A phenylalanine on one helix of the target, a bacterial DUF1844 domain-containing protein, marks a site made of hydrophobic helical surface and a neighbouring proline-rich loop. All structures and outcomes here are computed, and none has been confirmed by experiment.

Target sequence: MSEEEQARIREEEAARRAAAAEAAAEARSTGPEAPLPEITFTAFIISLTSSAFIHLGDMPDPATGEIHKNLPLAKQTIDLLGLLREKTRNNLAEEEEKLFDHLLYDLRMRYVKETR

Starting minibinder, 93 residues: EDVIDEIYDFQRLLGRFRKRLKEERDEETLREVFEEMIEYFRNNGYDTLAELAEGVKPEELEDFDALDEGDIRNFFRYFYFQFLYALAERQSQ

This is the structural model for those sequences.
């Protein structure tokens, strides 16, 4: 097989991959047209809690599946949750308070275990 | 159950899907992953998420064999955040 024939085959494969990637990207951009979930304070807190556990190394990054421990960032995220808990004093429903206190307790306990 | 335990359970499911798609990234495997995810959502009372996942038609799955690693990561990131929102909605009921 000549060098020119090999180069042509590689170019054709690259072009097919580029076209396929474009089609996949377009399909995904028109993918879930379902209504966006309602943004709530509870969703925000759970999302930050999830991030803190990922930074602790307790949960993998959901996109890659890799463990990326980052204790300084975990502490910052937990401290942010602590600040939010204080700033929301007397402004949360009872169920929101109970959940928030539970999550913050678990995060703090896990952080202490990780830094022993 | 506990919110944190629910997140761990879903992360374990995503881990299994990730492993299967890393080993065999093809239309059939992706369809099986979607079907298993739909069953998980239904068995655990996440009906809105099950409907969302069912919206991915089998014919559209035939176009997924060209997906690269970035596309797969976006797929998992999308459903992970959808799961967190659904979990949060459950807490307010």
């Amino acid at each position: 097989m000549s060098e020119e024939e090999q180069a042509r085959i590689r170019e054709e494969e690259a072009a097919r991959r580029a076209a396929a990637a474009e089609a996949a990207a377009e399909a995904r951009s028109t993918g879930p047209e379902a209504p966006l979930p309602e943004i709530t304070f509870t969703a925000f807190i759970i999302s930050l809690t999830s991030s803190a556990f990922i930074h602790l190394g307790d949960m993998p990054d959901p996109a890659t599946g890799e463990i990326h421990k980052n204790l300084p960032l975990a502490k910052q995220t937990i401290d942010l949750l602590g600040l939010l808990r204080e700033k929301t004093r007397n402004n949360l429903a009872e169920e929101e308070e109970k959940l928030f206190d539970h999550l913050l307790y678990d995060l703090r306990m896990r952080y202490v275990k990780e830094t022993r | 159950e506990d919110v944190i335990d629910e997140i761990y359970d879903f992360q374990r499911l995503l881990g299994r899907f990730r492993k299967r798609l890393k080993e065999e990234r093809d239309e059939e495997t992706l369809r099986e992953v979607f079907e298993e995810m739909i069953e998980y959502f239904r068995n655990n009372g996440y009906d809105t998420l099950a409907e969302l996942a069912e919206g991915v038609k089998p014919e559209e799955l035939e176009d997924f064999d060209a997906l690269d690693e970035g596309d797969i990561r976006n797929f998992f990131r999308y459903f992970y955040f959808q799961f967190l929102y659904a979990l949060a909605e459950r807490q307010s009921q």

The binder approaches mainly with helices 1 and 5. Its Ile4 rests on target Phe53, and helix 1 continues along the target loop from Asp58 to Gly65, while helix 5 meets target Thr42, Ala43 and Ser50. Each candidate makes replacements in the incumbent, the best binder so far, and is compared with it.

## Candidate 1: Q82M

Binder Gln82, in helix 5, only grazes target Pro37. When Q82M is applied, binding is predicted to weaken sharply. The variant cannot be placed reliably on the target, a result that so slight a contact does not explain. The starting design remains the incumbent.

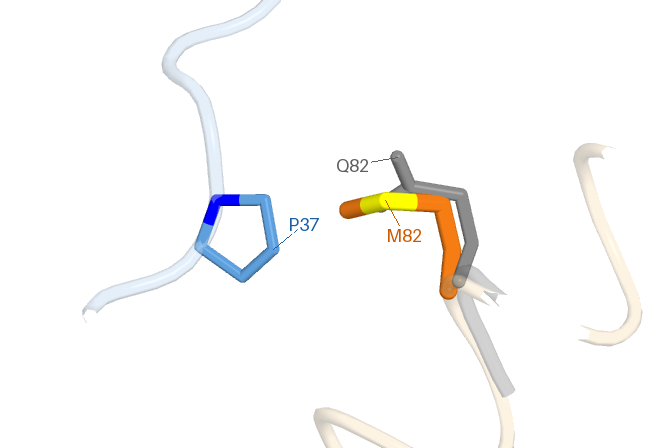
Q82M is laid onto the earlier pose near target Pro37, with the old side chain gray, the new one orange and the target blue. The close-ups each come from a single predicted structure, whose polar contacts are dashed; the text goes by what most predictions agree on, which may be fewer bonds.

## Candidate 2: Q11A, G55K, Y80H

Binder Gln11 hydrogen-bonds to the backbone of target Pro60, binder Tyr80 bonds to target Ser50 and leans on Pro62, and binder Gly55 has no steady partner. With Q11A, G55K and Y80H, the complex is expected to form more readily, and all three carry forward.

His80 keeps the tyrosine's contacts, Ala11 meets target Met59, and binder Ile7 gains target Ile46 and Ser50 as the pose shifts. Smaller side chains may let helix 1 settle differently, though no single replacement can be credited.

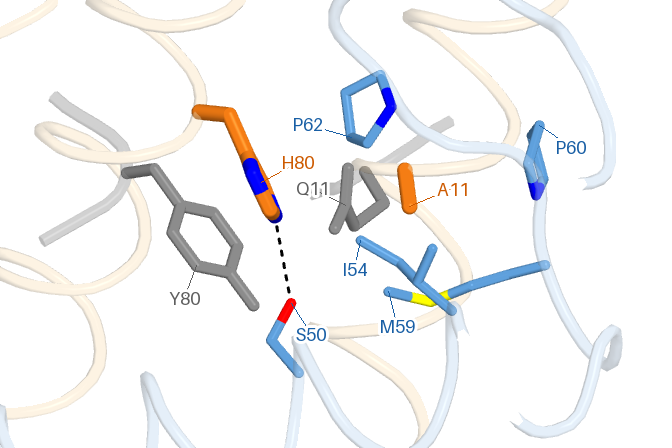
Y80H and Q11A are shown with target Ser50, Met59, Pro60 and Pro62.

## Candidate 3: Y8M

In the incumbent, Tyr8 lies against target Phe53, Asp58 and Met59 and hydrogen-bonds to Arg110. The predicted effect of Y8M on binding is an improvement, so it is kept. Met8 gives up target Arg110 but retains the other partners, suggesting that a flexible chain suits this spot better than a rigid ring.

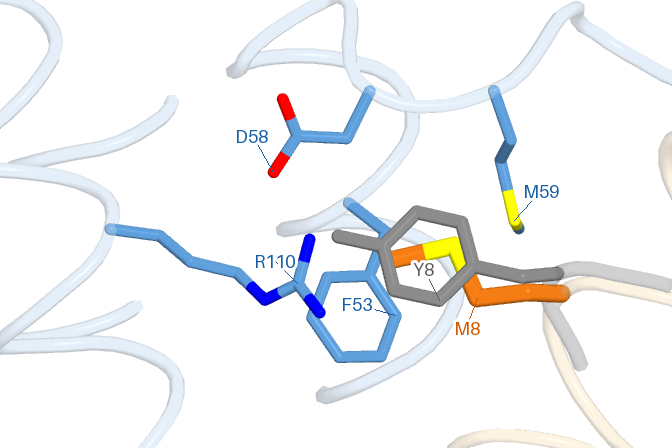
Y8M is shown with target Phe53, Asp58, Met59 and Arg110.

## Candidate 4: A66V, L67I, F75Y

Binder Ala66, Leu67 and Phe75 make no lasting contact with the target. The modelled complex bearing A66V, L67I and F75Y is about as tight as the incumbent's, so the incumbent stays. Val66 reaches target Ala20, Ala21 and Ala24, while Tyr75 meets target Arg28 and Ile67 brushes it. Extra contact at this edge apparently adds little.

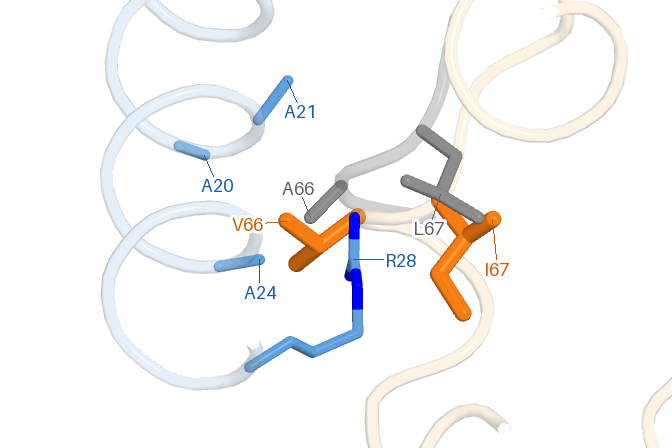
A66V and L67I appear with target Ala20, Ala21, Ala24 and Arg28.

## Candidate 5: V3Q, A11M, K55H

Binder Val3 touches target Leu99, binder Ala11 touches target Met59, and binder Lys55 now forms a salt bridge with target Glu33. With V3Q, A11M and K55H, the binder is predicted to hold far more loosely, and the set is dropped. No dependable pose emerges. A polar group against leucine, renewed bulk at position 11 or loss of the charge pair could each contribute.

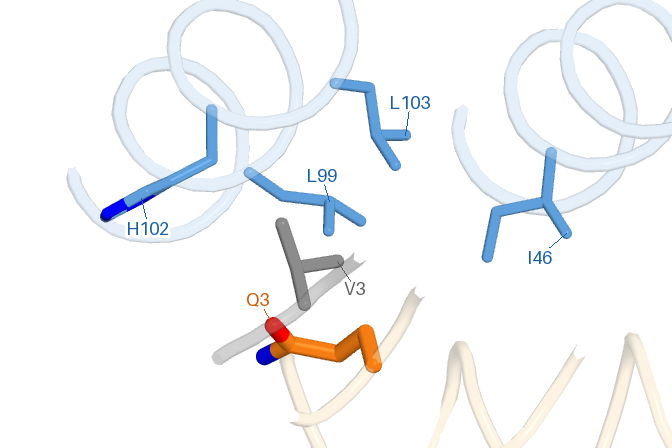
V3Q is shown with target Ile46, Leu99, His102 and Leu103.

## Candidate 6: D2Y, R18Q, F75L

Binder Asp2 hydrogen-bonds to target His102, while binder Arg18 bonds to the backbone of target Ala63 and lies along Thr64 and Gly65. Binder Phe75 has no steady partner. When D2Y, R18Q and F75L are applied, predicted binding weakens, and the incumbent stands.

Gln18 preserves the loop contacts and Leu75 stays free, but target His102 loses touch with both Tyr2 and binder Ile4. That loss, or the missing arginine, may be responsible.

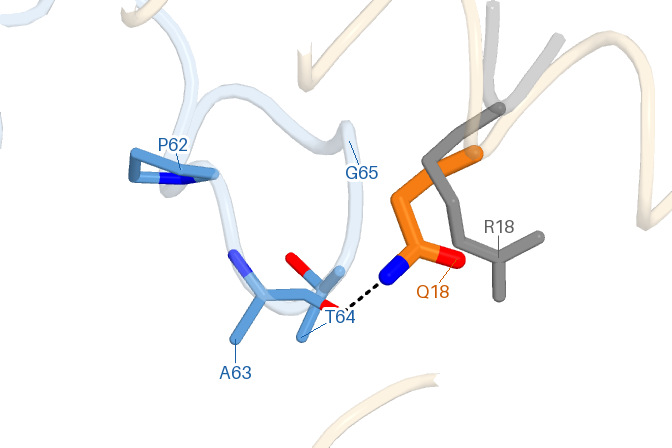
R18Q appears beside target Pro62, Ala63, Thr64 and Gly65.

## Candidate 7: M8K, K19R, L52E

Binder Met8 sits against target Phe53, Asp58 and Met59, binder Lys19 skims target Gly65, and binder Leu52 touches target Ala34. If the binder undergoes M8K, K19R and L52E, its complex is predicted to form more readily. This becomes the incumbent.

Lys8 keeps the packing and adds a salt bridge to target Asp58, despite the nearby positive charge of target Arg110. Arg19 settles on target Gly65, and Glu52 leaves the interface. Lysine's greasy stem and charged tip plausibly suit this mixed surface, although its contribution is not isolated.

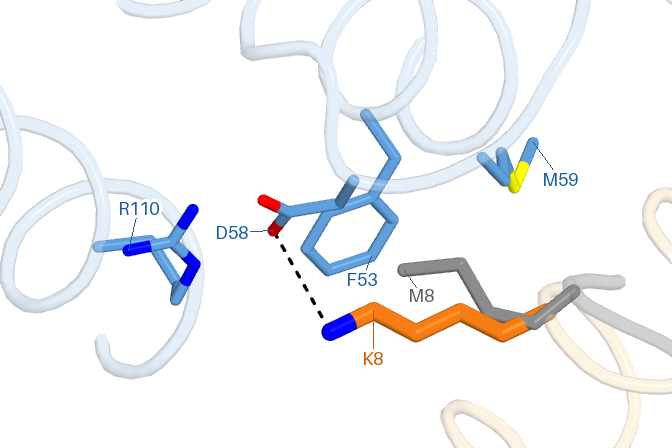
M8K is shown with target Phe53, Asp58, Met59 and Arg110.

## Candidate 8: R18L

Binder Arg18 follows the target loop from Ala63 to Gly65, bonding to the Ala63 backbone. The computed effect of R18L is a reduction in binding, so arginine stays. Leucine still touches target Thr64 and Gly65, but its side chain cannot hydrogen-bond, and binder His80 also loses its bond to target Ser50. Arginine's combination of reach and polarity may steady the wider interface.

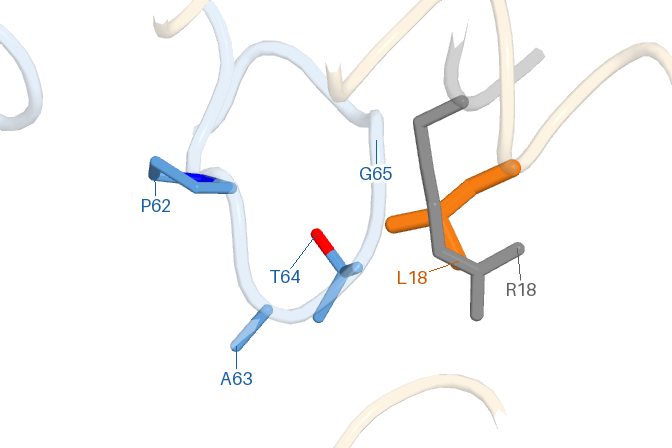
R18L appears beside target Pro62, Ala63, Thr64 and Gly65.

## Candidate 9: R12N

Binder Arg12 hydrogen-bonds to the backbone of target Asp58. The complex bearing R12N is predicted to be about as tight as before, and the incumbent is retained. Asn12 only brushes target Met59 and Pro60, so the original bond seems dispensable.

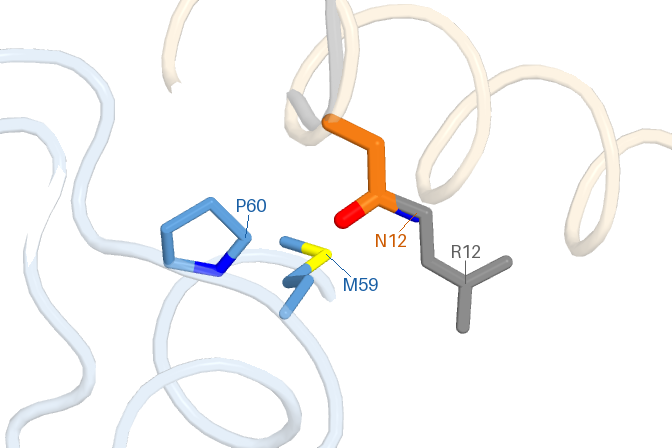
R12N is shown near target Met59 and Pro60, with the old binder laid onto the new pose.

## Candidate 10: I7V, K22R, A88L

Binder Ile7 nestles against target Ile46, Ser50 and Met59, and binder Ala88 against target Thr42 and Ala43. Binder Lys22 pairs with target Glu66 and bonds to the Thr64 backbone. With I7V, K22R and A88L, the binder is expected to bind far more loosely, and none is kept. Without a trustworthy pose, lost packing at position 7 and crowding at 88 remain only plausible causes.

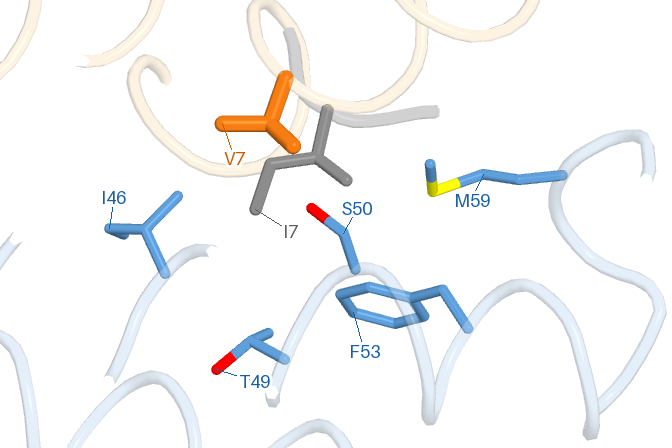
I7V is shown with target Ile46, Thr49, Ser50, Phe53 and Met59.

## Candidate 11: R12K, A88V, E89L

Binder Arg12 bonds to the backbone of target Asp58, binder Ala88 faces target Thr42 and Ala43, and binder Glu89 grazes target Thr40. When R12K, A88V and E89L are applied, modelled binding weakens greatly, leaving the incumbent in place.

Val88 adds target Ile39 and Ile46, and Leu89 also reaches Ile39, but the pose moves and binder Leu84, Tyr85 and Leu87 lose contacts. Since position 12 tolerates asparagine, the likelier cause is that the other replacements unseat helix 5.

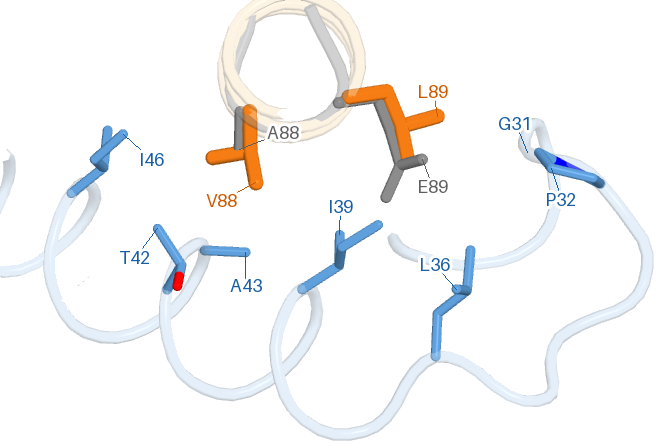
A88V and E89L appear with target Ile39, Thr42, Ala43 and Ile46, the old binder laid onto the new pose.

## Candidate 12: I4W, D71Y, F81H

Binder Ile4 fits among target Phe53, His102, Leu103 and Asp106. Binder Asp71 forms a salt bridge with target Arg28, and binder Phe81 touches target Ile39. After I4W, D71Y and F81H, the complex is predicted to form far less readily, and the set is discarded. No reliable pose results. Tryptophan may overfill the isoleucine's niche, and tyrosine cannot supply the charge pair.

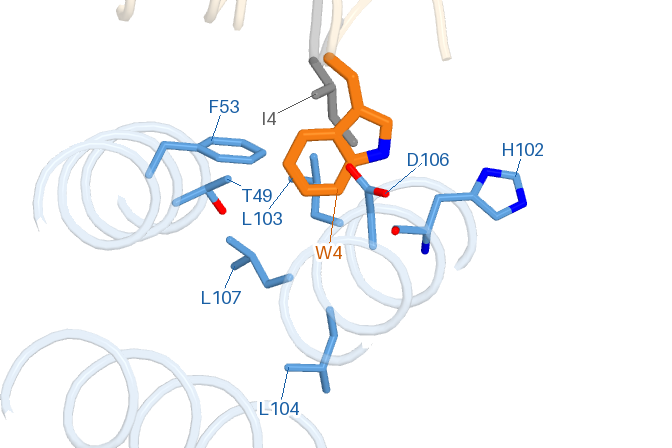
I4W is shown with target Phe53, His102, Leu103 and Asp106.

## Candidate 13: I4L, R19Q, R73I

Binder Ile4 occupies the niche beside target Phe53, while binder Arg19 and Arg73 touch target Gly65 and Ala63, respectively. The predicted effect of I4L, R19Q and R73I is a reduction in binding, so none carries forward.

Leu4 keeps the same neighbours, Gln19 bonds to the backbone of target Gly65, and Ile73 scarcely reaches target Ala63. Binder Lys8 loses its salt bridge to target Asp58, which may outweigh the packing gained elsewhere.

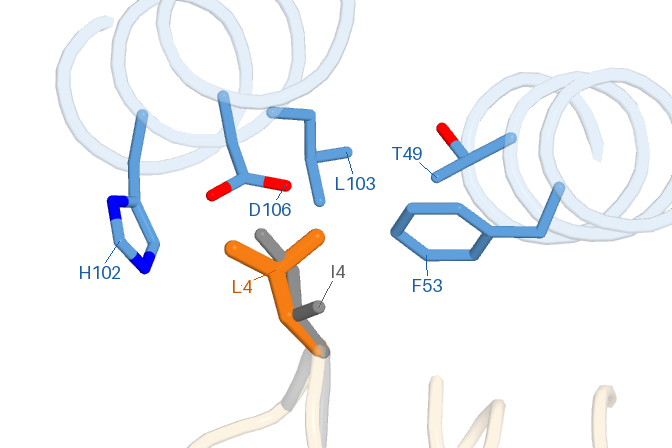
I4L appears with target Phe53, His102, Leu103 and Asp106, the old binder laid onto the new pose.

## Candidate 14: D63N

Binder Asp63, in helix 4, has no steady target partner. The complex bearing D63N is expected to be much like the incumbent's in strength, and the replacement is not kept. Asn63 merely skims target Ala23, probably too peripheral to matter.

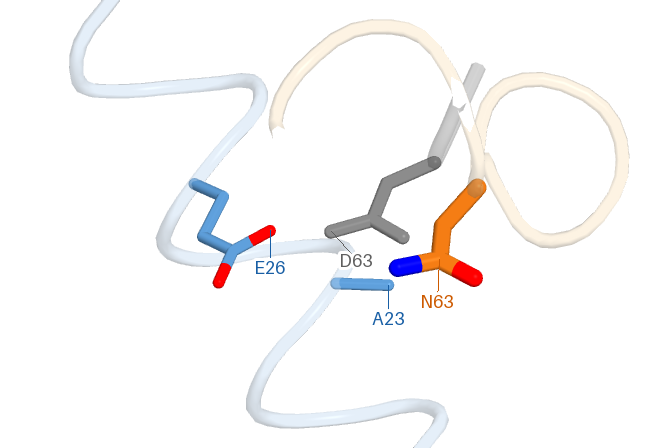
D63N is shown with target Ala23 and Glu26.

## Candidate 15: R73E

Binder Arg73 rests on target Ala63. With R73E, the binder is predicted to bind much like the incumbent, which stays. Glu73 makes the same contact, suggesting that charge matters little beside this uncharged residue.

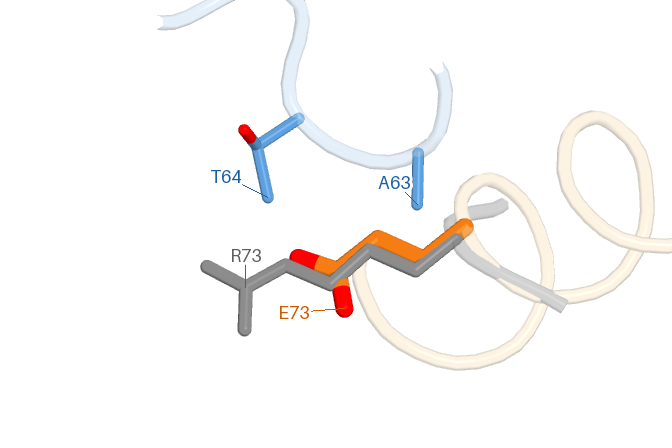
R73E appears near target Ala63 and Thr64, with the old binder laid onto the new pose.

## Candidate 16: F81Q

Binder Phe81 leans on target Ile39. When F81Q is applied, predicted binding persists roughly unchanged, and the incumbent remains. In a shifted pose, Gln81 hydrogen-bonds to target Ser47, and binder Leu84 and Tyr85 gain packing. These gains may offset the lost ring.

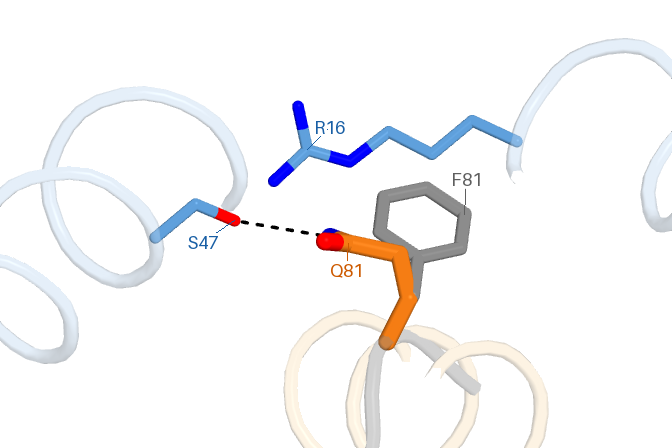
F81Q is shown with target Arg16 and Ser47, the old binder laid onto the new pose.

## Candidate 17: L14F, R18K, R19A

Binder Leu14, Arg18 and Arg19 line the target loop from Pro62 to Gly65. If the binder undergoes L14F, R18K and R19A, its complex is expected to form far less readily, so the set is dropped.

Phe14 and Lys18 keep their predecessors' contacts, but Ala19 disengages. Binder Lys22 loses its bond to target Thr64, and binder Arg73 and Arg77 leave target Ala63. Together the replacements seem to disturb the fit around the loop.

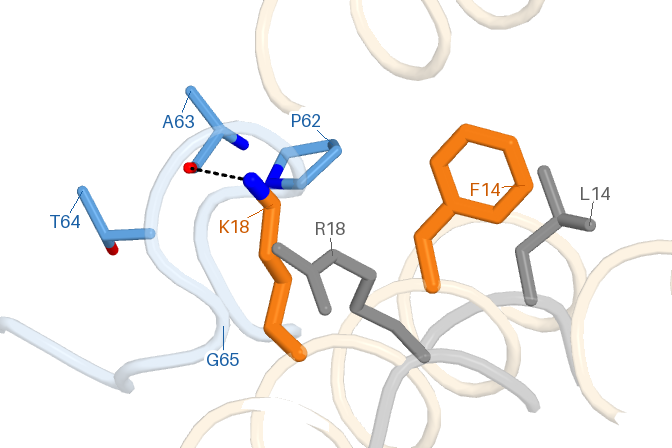
R18K and L14F appear beside target Pro62, Ala63, Thr64 and Gly65.

## Candidate 18: R18H, A88R, S92R

Binder Arg18 bonds to the backbone of target Ala63, binder Ala88 sits on target Thr42 and Ala43, and binder Ser92 grazes that threonine. The computed effect of R18H, A88R and S92R is a large reduction in binding, and the incumbent stands.

His18 bonds to the backbones of target Pro62 and Ala63, but Arg88 loses target Ala43 and Arg92 finds no partner. The pose shifts, and binder Arg19, Lys22 and Arg77 lose loop contacts. Bulk at position 88 is again a suspect.

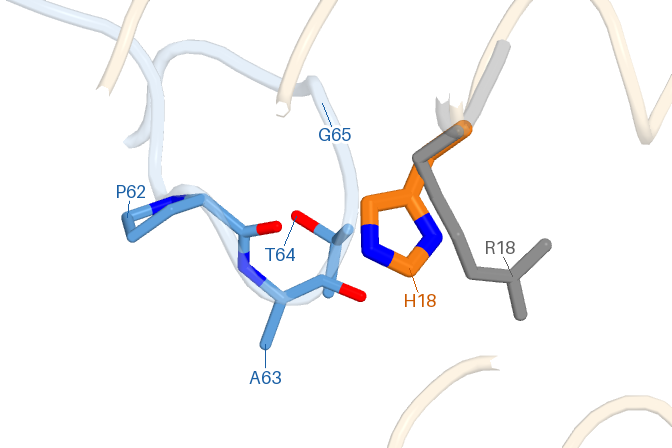
R18H appears with target Pro62 through Gly65, the old binder laid onto the new pose.

## The resulting design

Candidate 7 is the best overall, and is predicted to bind far better than the starting design. It carries Y8K (by way of methionine), Q11A, K19R, L52E, G55K and Y80H.

Final sequence: EDVIDEIKDFARLLGRFRRRLKEERDEETLREVFEEMIEYFRNNGYDTLAEEAEKVKPEELEDFDALDEGDIRNFFRYFHFQFLYALAERQSQ

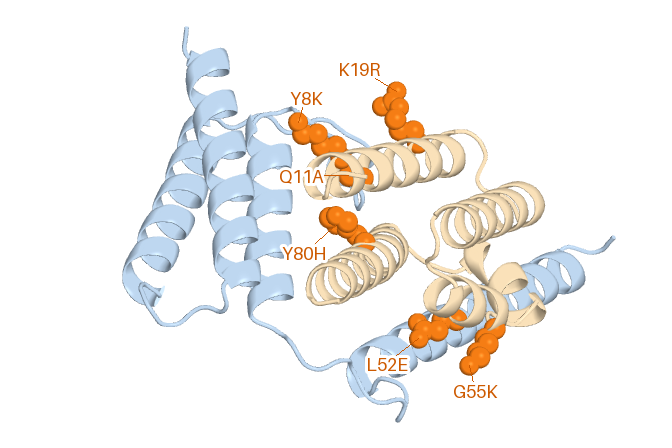
The whole final complex shows the target in pale blue, the binder in pale orange and the side chains that differ from the start as orange spheres.

## What this target wants

The predictions favor aliphatic side chains at binder positions 3, 4 and 7, against the target surface formed by Ile46, Phe53, Leu99 and Leu103, with binder Asp2 bonding to target His102. Position 8 does best with a long, flexible chain, and lysine there can also pair with target Asp58. The best design keeps position 11 small.

Along the target loop, the favored binder has Leu14 on target Pro62 and long, basic side chains at 18, 19 and 22. Every candidate lacking Arg18 fares worse, even when its backbone bond survives, though only leucine is tested alone. On helix 5, the favored arrangement has His80 bonding to target Ser50, Leu84 and Leu87 covering target Ile46, and a small Ala88 against target Thr42 and Ala43.

Binder positions 12, 63, 73 and 81 accept the single replacements tried, without gain. The predictions argue against methionine at 82 and leucine at 18 and, less certainly because the replacements come in groups, against a polar residue at 3 or added bulk at 4, 11 and 88.